The target is a protein of the nuclear transport factor 2 family from Alphaproteobacteria. Its binding site brings together helix, strand and loop residues, with a group of aromatic and aliphatic side chains accompanied by serines and a few charged groups. The binder is a nanobody. All structures and effects on binding described here are computed, and none has been measured.

Target sequence: MTVSGPVALVKRYHAALNQFDAAVITPMFAAEATYTSPSVGVLRGRDAIVAAMESYFTEFPDQVAEDETVELVAPNTVRCEWRLNATSTATGQPSVRRGVETLVLTEDGRILTIEVEDR

Starting nanobody: EVQLVESGGGLVQAGGSLRLSCAASGFPFRFYYMGWYRQAPGKQRVVVASINLAGSAKYSNSVKGRFTISRDNAKNTVYLQMNSLKPEDTAVYYCAKRHAGFFGDSGGDFDYWGQGTQVTVSS

Predicted structure:
Amino acid sequence: MTVSGPVALVKRYHAALNQFDAAVITPMFAAEATYTSPSVGVLRGRDAIVAAMESYFTEFPDQVAEDETVELVAPNTVRCEWRLNATSTATGQPSVRRGVETLVLTEDGRILTIEVEDR
Amino acid sequence: EVQLVESGGGLVQAGGSLRLSCAASGFPFRFYYMGWYRQAPGKQRVVVASINLAGSAKYSNSVKGRFTISRDNAKNTVYLQMNSLKPEDTAVYYCAKRHAGFFGDSGGDFDYWGQGTQVTVSS
Repeated sequence: MTVSGPVALVKRYHAALNQFDAAVITPMFAAEATYTSPSVGVLRGRDAIVAAMESYFTEFPDQVAEDETVELVAPNTVRCEWRLNATSTATGQPSVRRGVETLVLTEDGRILTIEVEDR
Repeated sequence: EVQLVESGGGLVQAGGSLRLSCAASGFPFRFYYMGWYRQAPGKQRVVVASINLAGSAKYSNSVKGRFTISRDNAKNTVYLQMNSLKPEDTAVYYCAKRHAGFFGDSGGDFDYWGQGTQVTVSS
């Protein structure tokens, strides 16, 4: 068990997202991980998730996410509320979003599932 | 250059069917949430159907059960099969796109629409 625990891992994941560092992010995911949101549906597998993430970095190269809450809600389950600012390269329009993210980690501390709800 | 080109509209009698197509180019289609809107004369443009990256669809109550949205990522194409058409379905139908997002699902604003295709349903 890491001293840092699941909350610290999720914070490191978000920090890596804000740095657009797919090389750091990729090993944080379990190979069989899933990502779920209304717009995406379900992406299955680490490779599919990272490919979608890299496309997102291209679309929103200035994105900054700020955690408003990061809470352990079950032994390996973290719930986050966050605010995100970005500008689309396709439209040039600013985007300010808020949402809820629930992450389930494996016993060895890798991300197994992410479920996103937009507010 | 981003393009969304709608086709398949026309005049049809009530009870009939039409299939709309939307050919997409200039963006990595497989990462985009797609939709169809319609605008009747004198009305605001409204969502009819949408489809996420995994192929799951949502429909407005007015078309549920009659319309089917689908996508073919190999052909960069979105379809709208419209069955049991009613005069109230008369409108210009627009194909629309946005990036599906990651981290946060915007759920909302499309960032580009096509020129539209006219559908007219006679009684």

In the starting model, all three complementarity-determining regions (CDRs) reach the target, with residues numbered sequentially along each chain. CDR1 lies against the target helix bearing A51, A52, S55 and E59, while CDR2 runs along target P38 to G41. CDR3 sets F102 and F103 among hydrophobic target residues and makes polar contacts on either side of them. Each variant is built on the running best, initially this design, and is compared with it.

The first edit, F31L in CDR1, is predicted to be strongly deleterious. The binder's phenylalanine rests against A51, A52 and S55 of the target helix, whose small side chains plausibly leave a surface suited to a flat ring. The leucine variant cannot be placed on the target with confidence, so its contacts are unknown. F31 is retained.

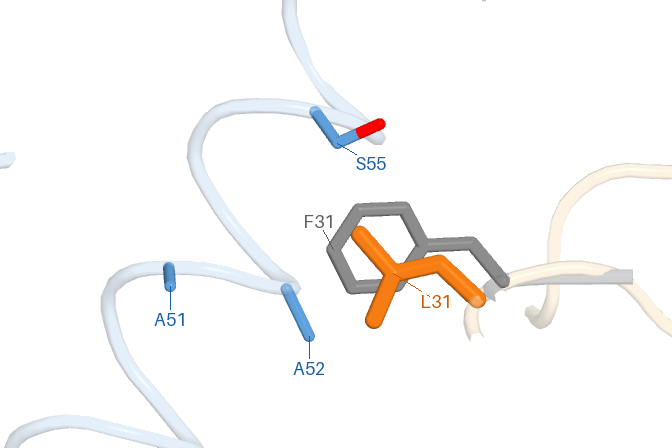
The F31L edit beside target A51, A52 and S55, with the old side chain in gray, the new one in orange and target residues in blue. These views use one predicted model apiece and draw its polar contacts as dashes; a bond that most other predictions lack is treated as absent in the text.

S106A, in CDR3, is predicted to be neutral. The serine only grazes target R97, whereas the alanine settles against it. Next door, binder D105 gains a backbone hydrogen bond to target D118 and loses its packing against target S37. These small changes may offset one another, and the starting design remains the running best.

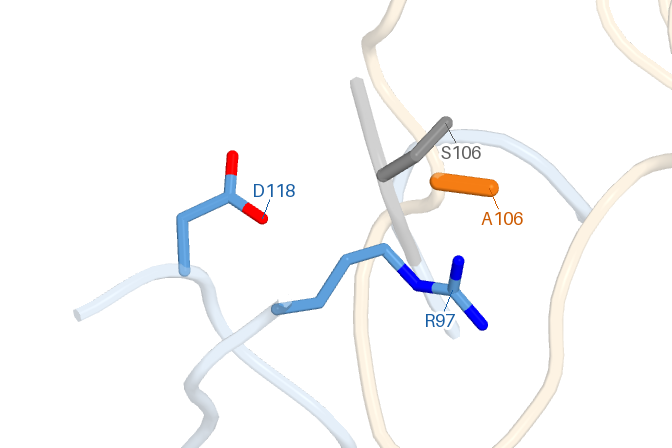
The S106A edit with target R97 and D118.

With S56D in CDR2, predicted affinity rises. The serine has no steady contact with the target, and the aspartate merely brushes target G41. The edit adds a negative charge at the margin of the interface, but the contacts do not explain the gain. S56D is carried forward in the new running best.

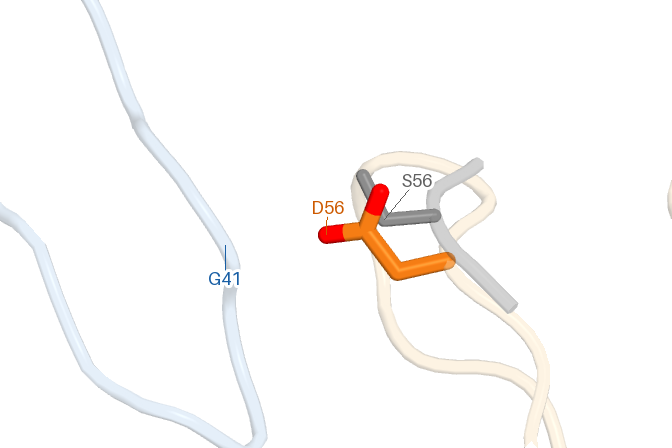
The S56D edit with target G41.

The F102L variant, edited in CDR3, ranks about level with the running best. The phenylalanine lies against target Y35, I49, A52, M53 and Y56. Leucine keeps all of these except I49 and adds a backbone hydrogen bond to Y35, while binder D105 loses packing against target P38 and D118. An aliphatic side chain thus appears able to serve this hydrophobic patch about as well as a ring. The edit is not adopted.

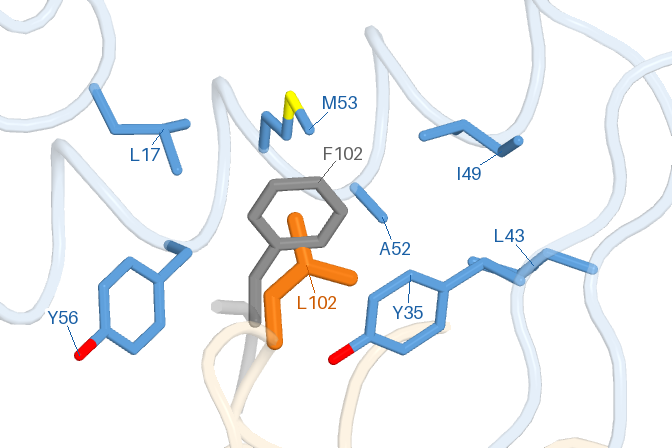
The F102L edit among target residues including Y35, I49, A52, M53 and Y56.

H99I, also in CDR3, is predicted to impair binding. The histidine forms a hydrogen bond to target S55 and lies along S55, Y56, E59 and F60. The isoleucine side chain cannot make that bond and has only glancing contact with target E59, F60, S88 and T91. Binder Y32 also loses its hydrogen bond to target E59, and binder F103 exchanges target L84 for F57. A branched, nonpolar residue seems a poor match for this helix face, and H99 stays.

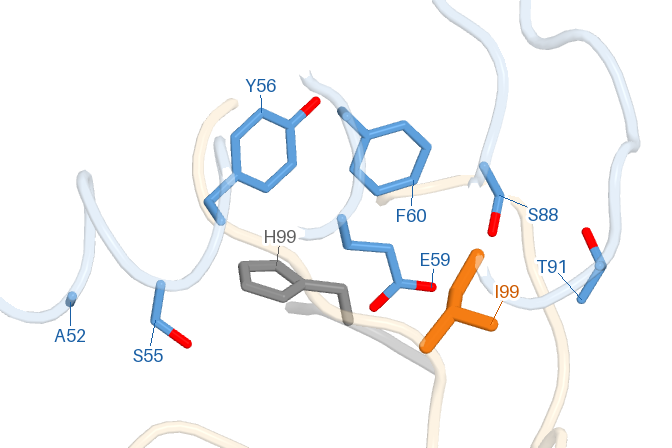
The H99I edit with target S55, Y56, E59, F60, S88 and T91.

At the same position, H99F ranks far lower than the running best. Phenylalanine preserves the packing against target S55, Y56, E59 and F60, but the hydrogen bond to S55 disappears. Since both replacements lack this bond, the likely inference is that histidine's polar ring nitrogens matter and that covering the same surface is insufficient. The contacts do not explain why phenylalanine costs more than isoleucine. The running best is unchanged.

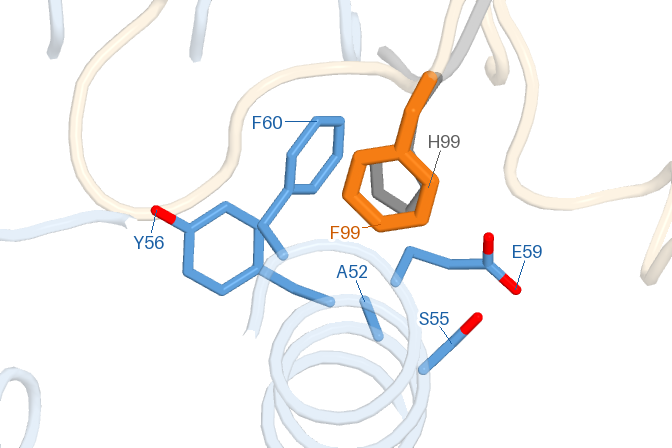
The H99F edit with target A52, S55, Y56, E59 and F60.

Predicted affinity falls steeply with Y32P in CDR1. The tyrosine forms a hydrogen bond to target E59, and the proline variant yields no reliable arrangement of the complex. Proline removes the hydroxyl-bearing ring and restricts the backbone, so either the lost bond or a distorted loop beside binder F31 could be responsible. The edit is discarded.

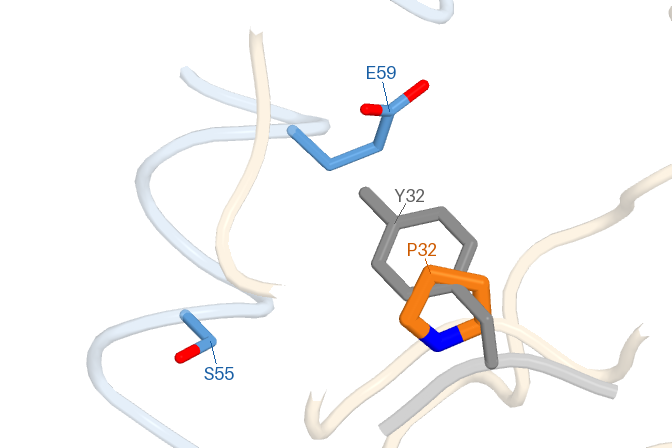
The Y32P edit with target S55 and E59.

F102Y is predicted to impair binding severely. The binder's phenylalanine occupies the largely nonpolar patch formed by target Y35, I49, A52, M53 and Y56, and tyrosine differs from it by a single hydroxyl. Given that leucine is tolerated, the difficulty may lie in the extra length or in burying a polar group without a partner. This remains tentative, because the variant's position on the target is uncertain. F102 is kept.

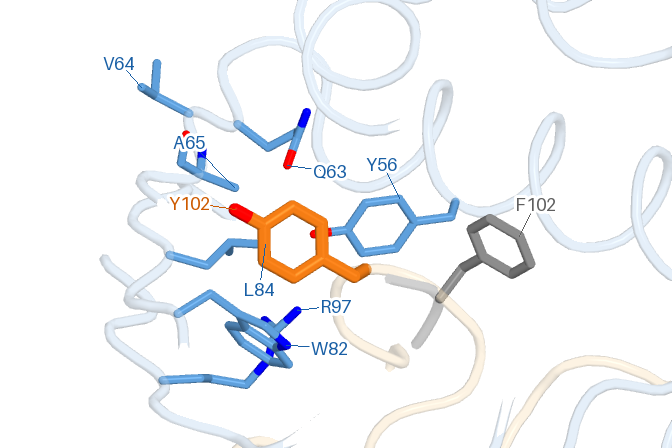
The F102Y variant laid onto the earlier design's pose, with target residues including Y56, Q63, W82, L84 and R97.

G101L, in CDR3, is predicted to be beneficial. Glycine, lacking a side chain, makes only faint contact with target V40 and Y56. Leucine reaches target F60 and R97, and its backbone forms a hydrogen bond to target S39. The neighbouring binder residue F102 gains contact with target V40 and L43 and a backbone hydrogen bond to R97, although binder F103 and D105 lose packing against target L84 and D118, respectively. The leucine probably fills space beside an aromatic ring and the aliphatic stem of an arginine, and may seat the loop more closely. The running best now carries S56D and G101L.

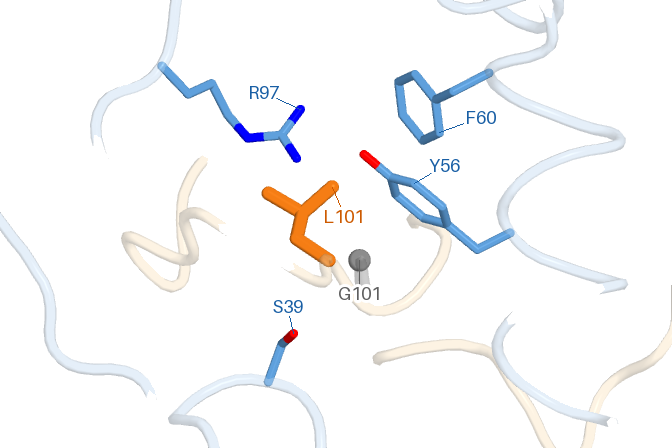
The G101L edit with target S39, Y56, F60 and R97.

On this background, R98H at the start of CDR3 ranks much lower. The binder's arginine, hydrogen-bonded to target S39 in the starting design, only skims it in the running best, and histidine makes no lasting target contact. The larger changes occur elsewhere. Hydrogen bonds are lost from binder Y32, L53 and H99 to target E59, S39 and S55, respectively. In exchange, binder H99 meets target F60, and binder A100 gains contact with target Y56 and a backbone hydrogen bond to E59. The arginine may therefore act mainly by holding the binding loops in position, and it is retained.

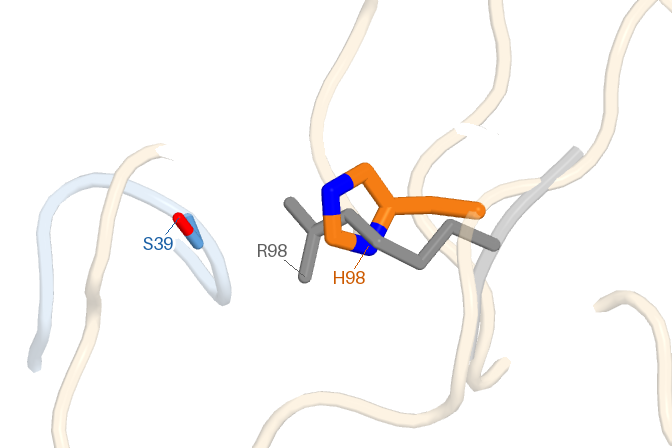
The R98H edit with target S39.

D111L, near the other end of CDR3, is predicted to be highly deleterious. The aspartate rests against target T91 and sits close to the like charge of target E59. Leucine removes that apparent repulsion but makes only marginal contact with target S88 and T91. Any electrostatic relief seems to be outweighed, perhaps by looser packing or by a role of the aspartate in shaping the loop base. The variant is set aside.

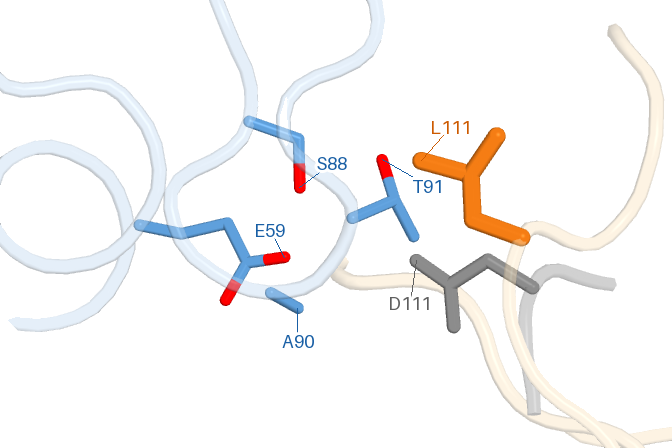
The D111L edit with target E59, S88, A90 and T91.

Y33R, in CDR1, lowers predicted affinity. Both side chains lie against target S39, but the arginine variant loses backbone hydrogen bonds elsewhere: that of binder L53 to target S39, and those of binder F102 and G104 to target R97. Binder D105 regains packing against target D118. The tyrosine ring may support the adjacent loops better than a flexible, charged chain does, and Y33 remains.

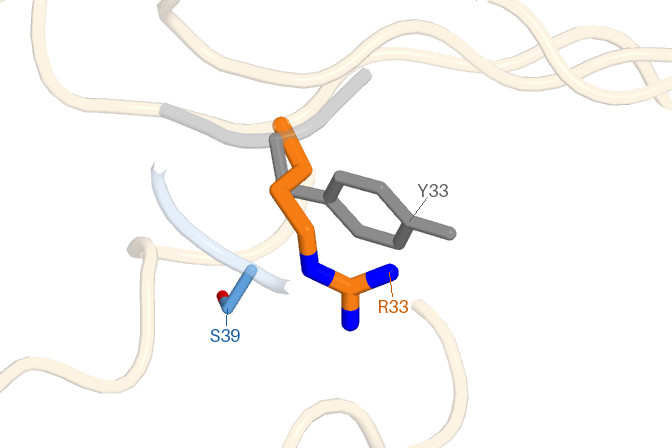
The Y33R edit with target S39.

The D111E variant ranks lower than the running best. Glutamate, like aspartate, contacts target T91 and places a negative charge near target E59, so the contacts do not account for the difference. The result suggests that charge alone does not define what this position needs, and the edit is not kept.

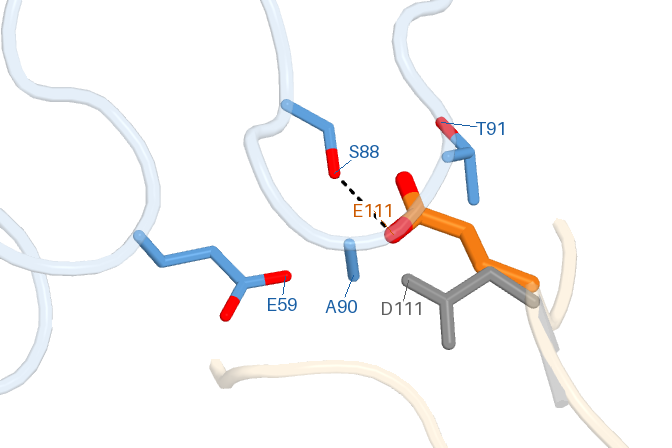
The D111E edit with target E59, S88, A90 and T91.

Reversing the charge with D111K is predicted to be deleterious. Lysine maintains contact with target T91 and ends the like-charge pairing with target E59, but forms no salt bridge to it. Nonpolar, longer acidic and basic replacements all fall short of aspartate, which points to a preference for its short, polar shape, possibly for the sake of the binder's own loop. D111 stays in the running best.

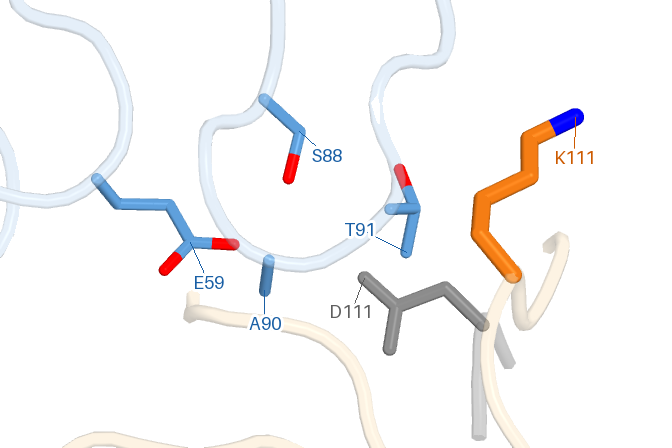
The D111K edit with target E59, S88, A90 and T91.

F31L, now made alongside S56D and G101L, again causes a large fall in predicted affinity. This time the complex can be modelled. Where phenylalanine spans target A51, A52 and S55, leucine reaches only A52, and binder D105 loses both its hydrogen bond and its packing with target S37. This supports the inference that the breadth of the ring is needed to cover the helix, and the edit is again dropped.

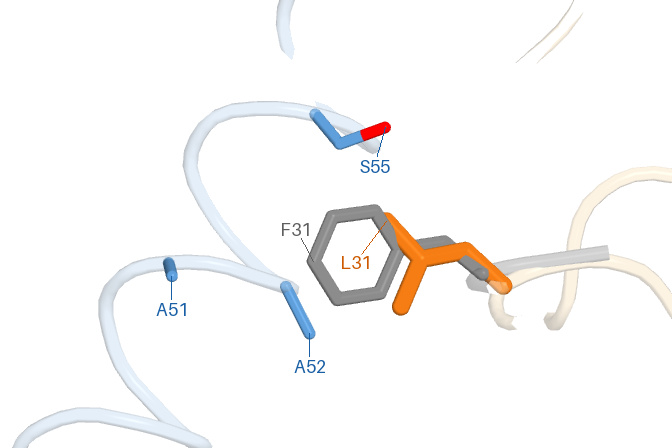
The F31L edit with target A51, A52 and S55.

L53R, in CDR2, is predicted to impair binding greatly. The leucine lies against target V40, while its backbone forms hydrogen bonds with the backbone of target S39 and V40. No dependable placement emerges for the arginine variant. A long, charged side chain would be a poor partner for valine and might disturb the backbone pairing, although there are no contacts to confirm this. L53 is kept.

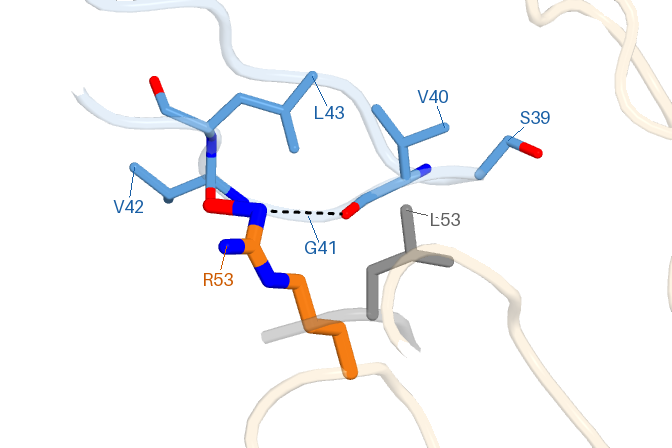
The L53R edit with target S39, V40, G41, V42 and L43.

H99F, repeated in the presence of G101L, once more ranks far lower. Here the histidine forms hydrogen bonds to target S55 and to the backbone of target Y56. Phenylalanine makes neither, though it lies against target S55, Y56, E59 and F60. Binder F102 also loses contact with target V40 and its backbone hydrogen bond to R97, binder F103 trades target M53 for L84, and binder A100 gains contact with target V40. The agreement across both backgrounds strengthens the case for a hydrogen-bonding ring, and H99 is retained.

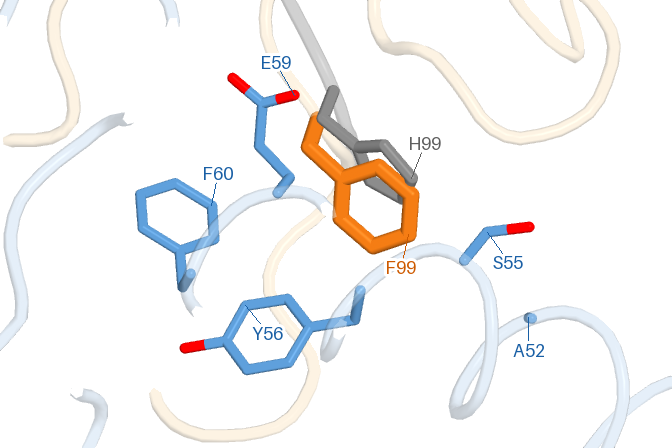
The H99F edit beside target A52, S55, Y56, E59 and F60.

The best design overall carries S56D and G101L. It ranks far higher than the starting nanobody, and its interface is predicted with moderate confidence.

Final nanobody: EVQLVESGGGLVQAGGSLRLSCAASGFPFRFYYMGWYRQAPGKQRVVVASINLAGDAKYSNSVKGRFTISRDNAKNTVYLQMNSLKPEDTAVYYCAKRHALFFGDSGGDFDYWGQGTQVTVSS

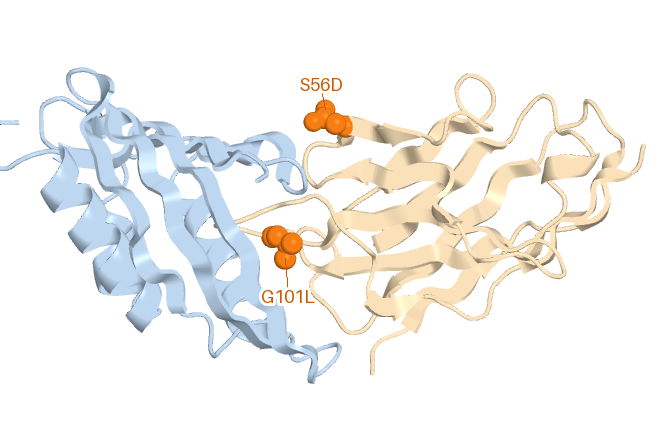
The whole final complex, with the target in pale blue, the binder in pale orange and the side chains introduced by S56D and G101L as orange spheres.

For this target, the predictions favor a binder with a hydrophobic CDR3 segment held in place by hydrogen bonds. Binder position 101 does better with leucine, which reaches target F60 and R97, than with glycine. Position 102 accepts phenylalanine or, as tested before G101L, leucine against target Y35, A52, M53 and Y56. Binder F103 lies among target L17, F57 and W82, and binder D105 forms hydrogen bonds to target S37 and S39, although neither is tested by an edit. Along the target helix, the favored binder residues are a broad aromatic ring at 31, a tyrosine at 32 that bonds to target E59, and a histidine at 99 that bonds to target S55. In CDR2, leucine at 53 accompanies backbone pairing with target S39 and V40, and aspartate is preferred to serine at 56 for reasons that remain unclear.

The predictions disfavor a hydroxyl on the ring at binder position 102, nonpolar replacements at 99, leucine at 31, proline at 32 and arginine at 33 or 53. They also favor keeping binder R98 and D111, which shows that a residue with little target contact, or with an apparently unfavorable charge, may still be difficult to replace.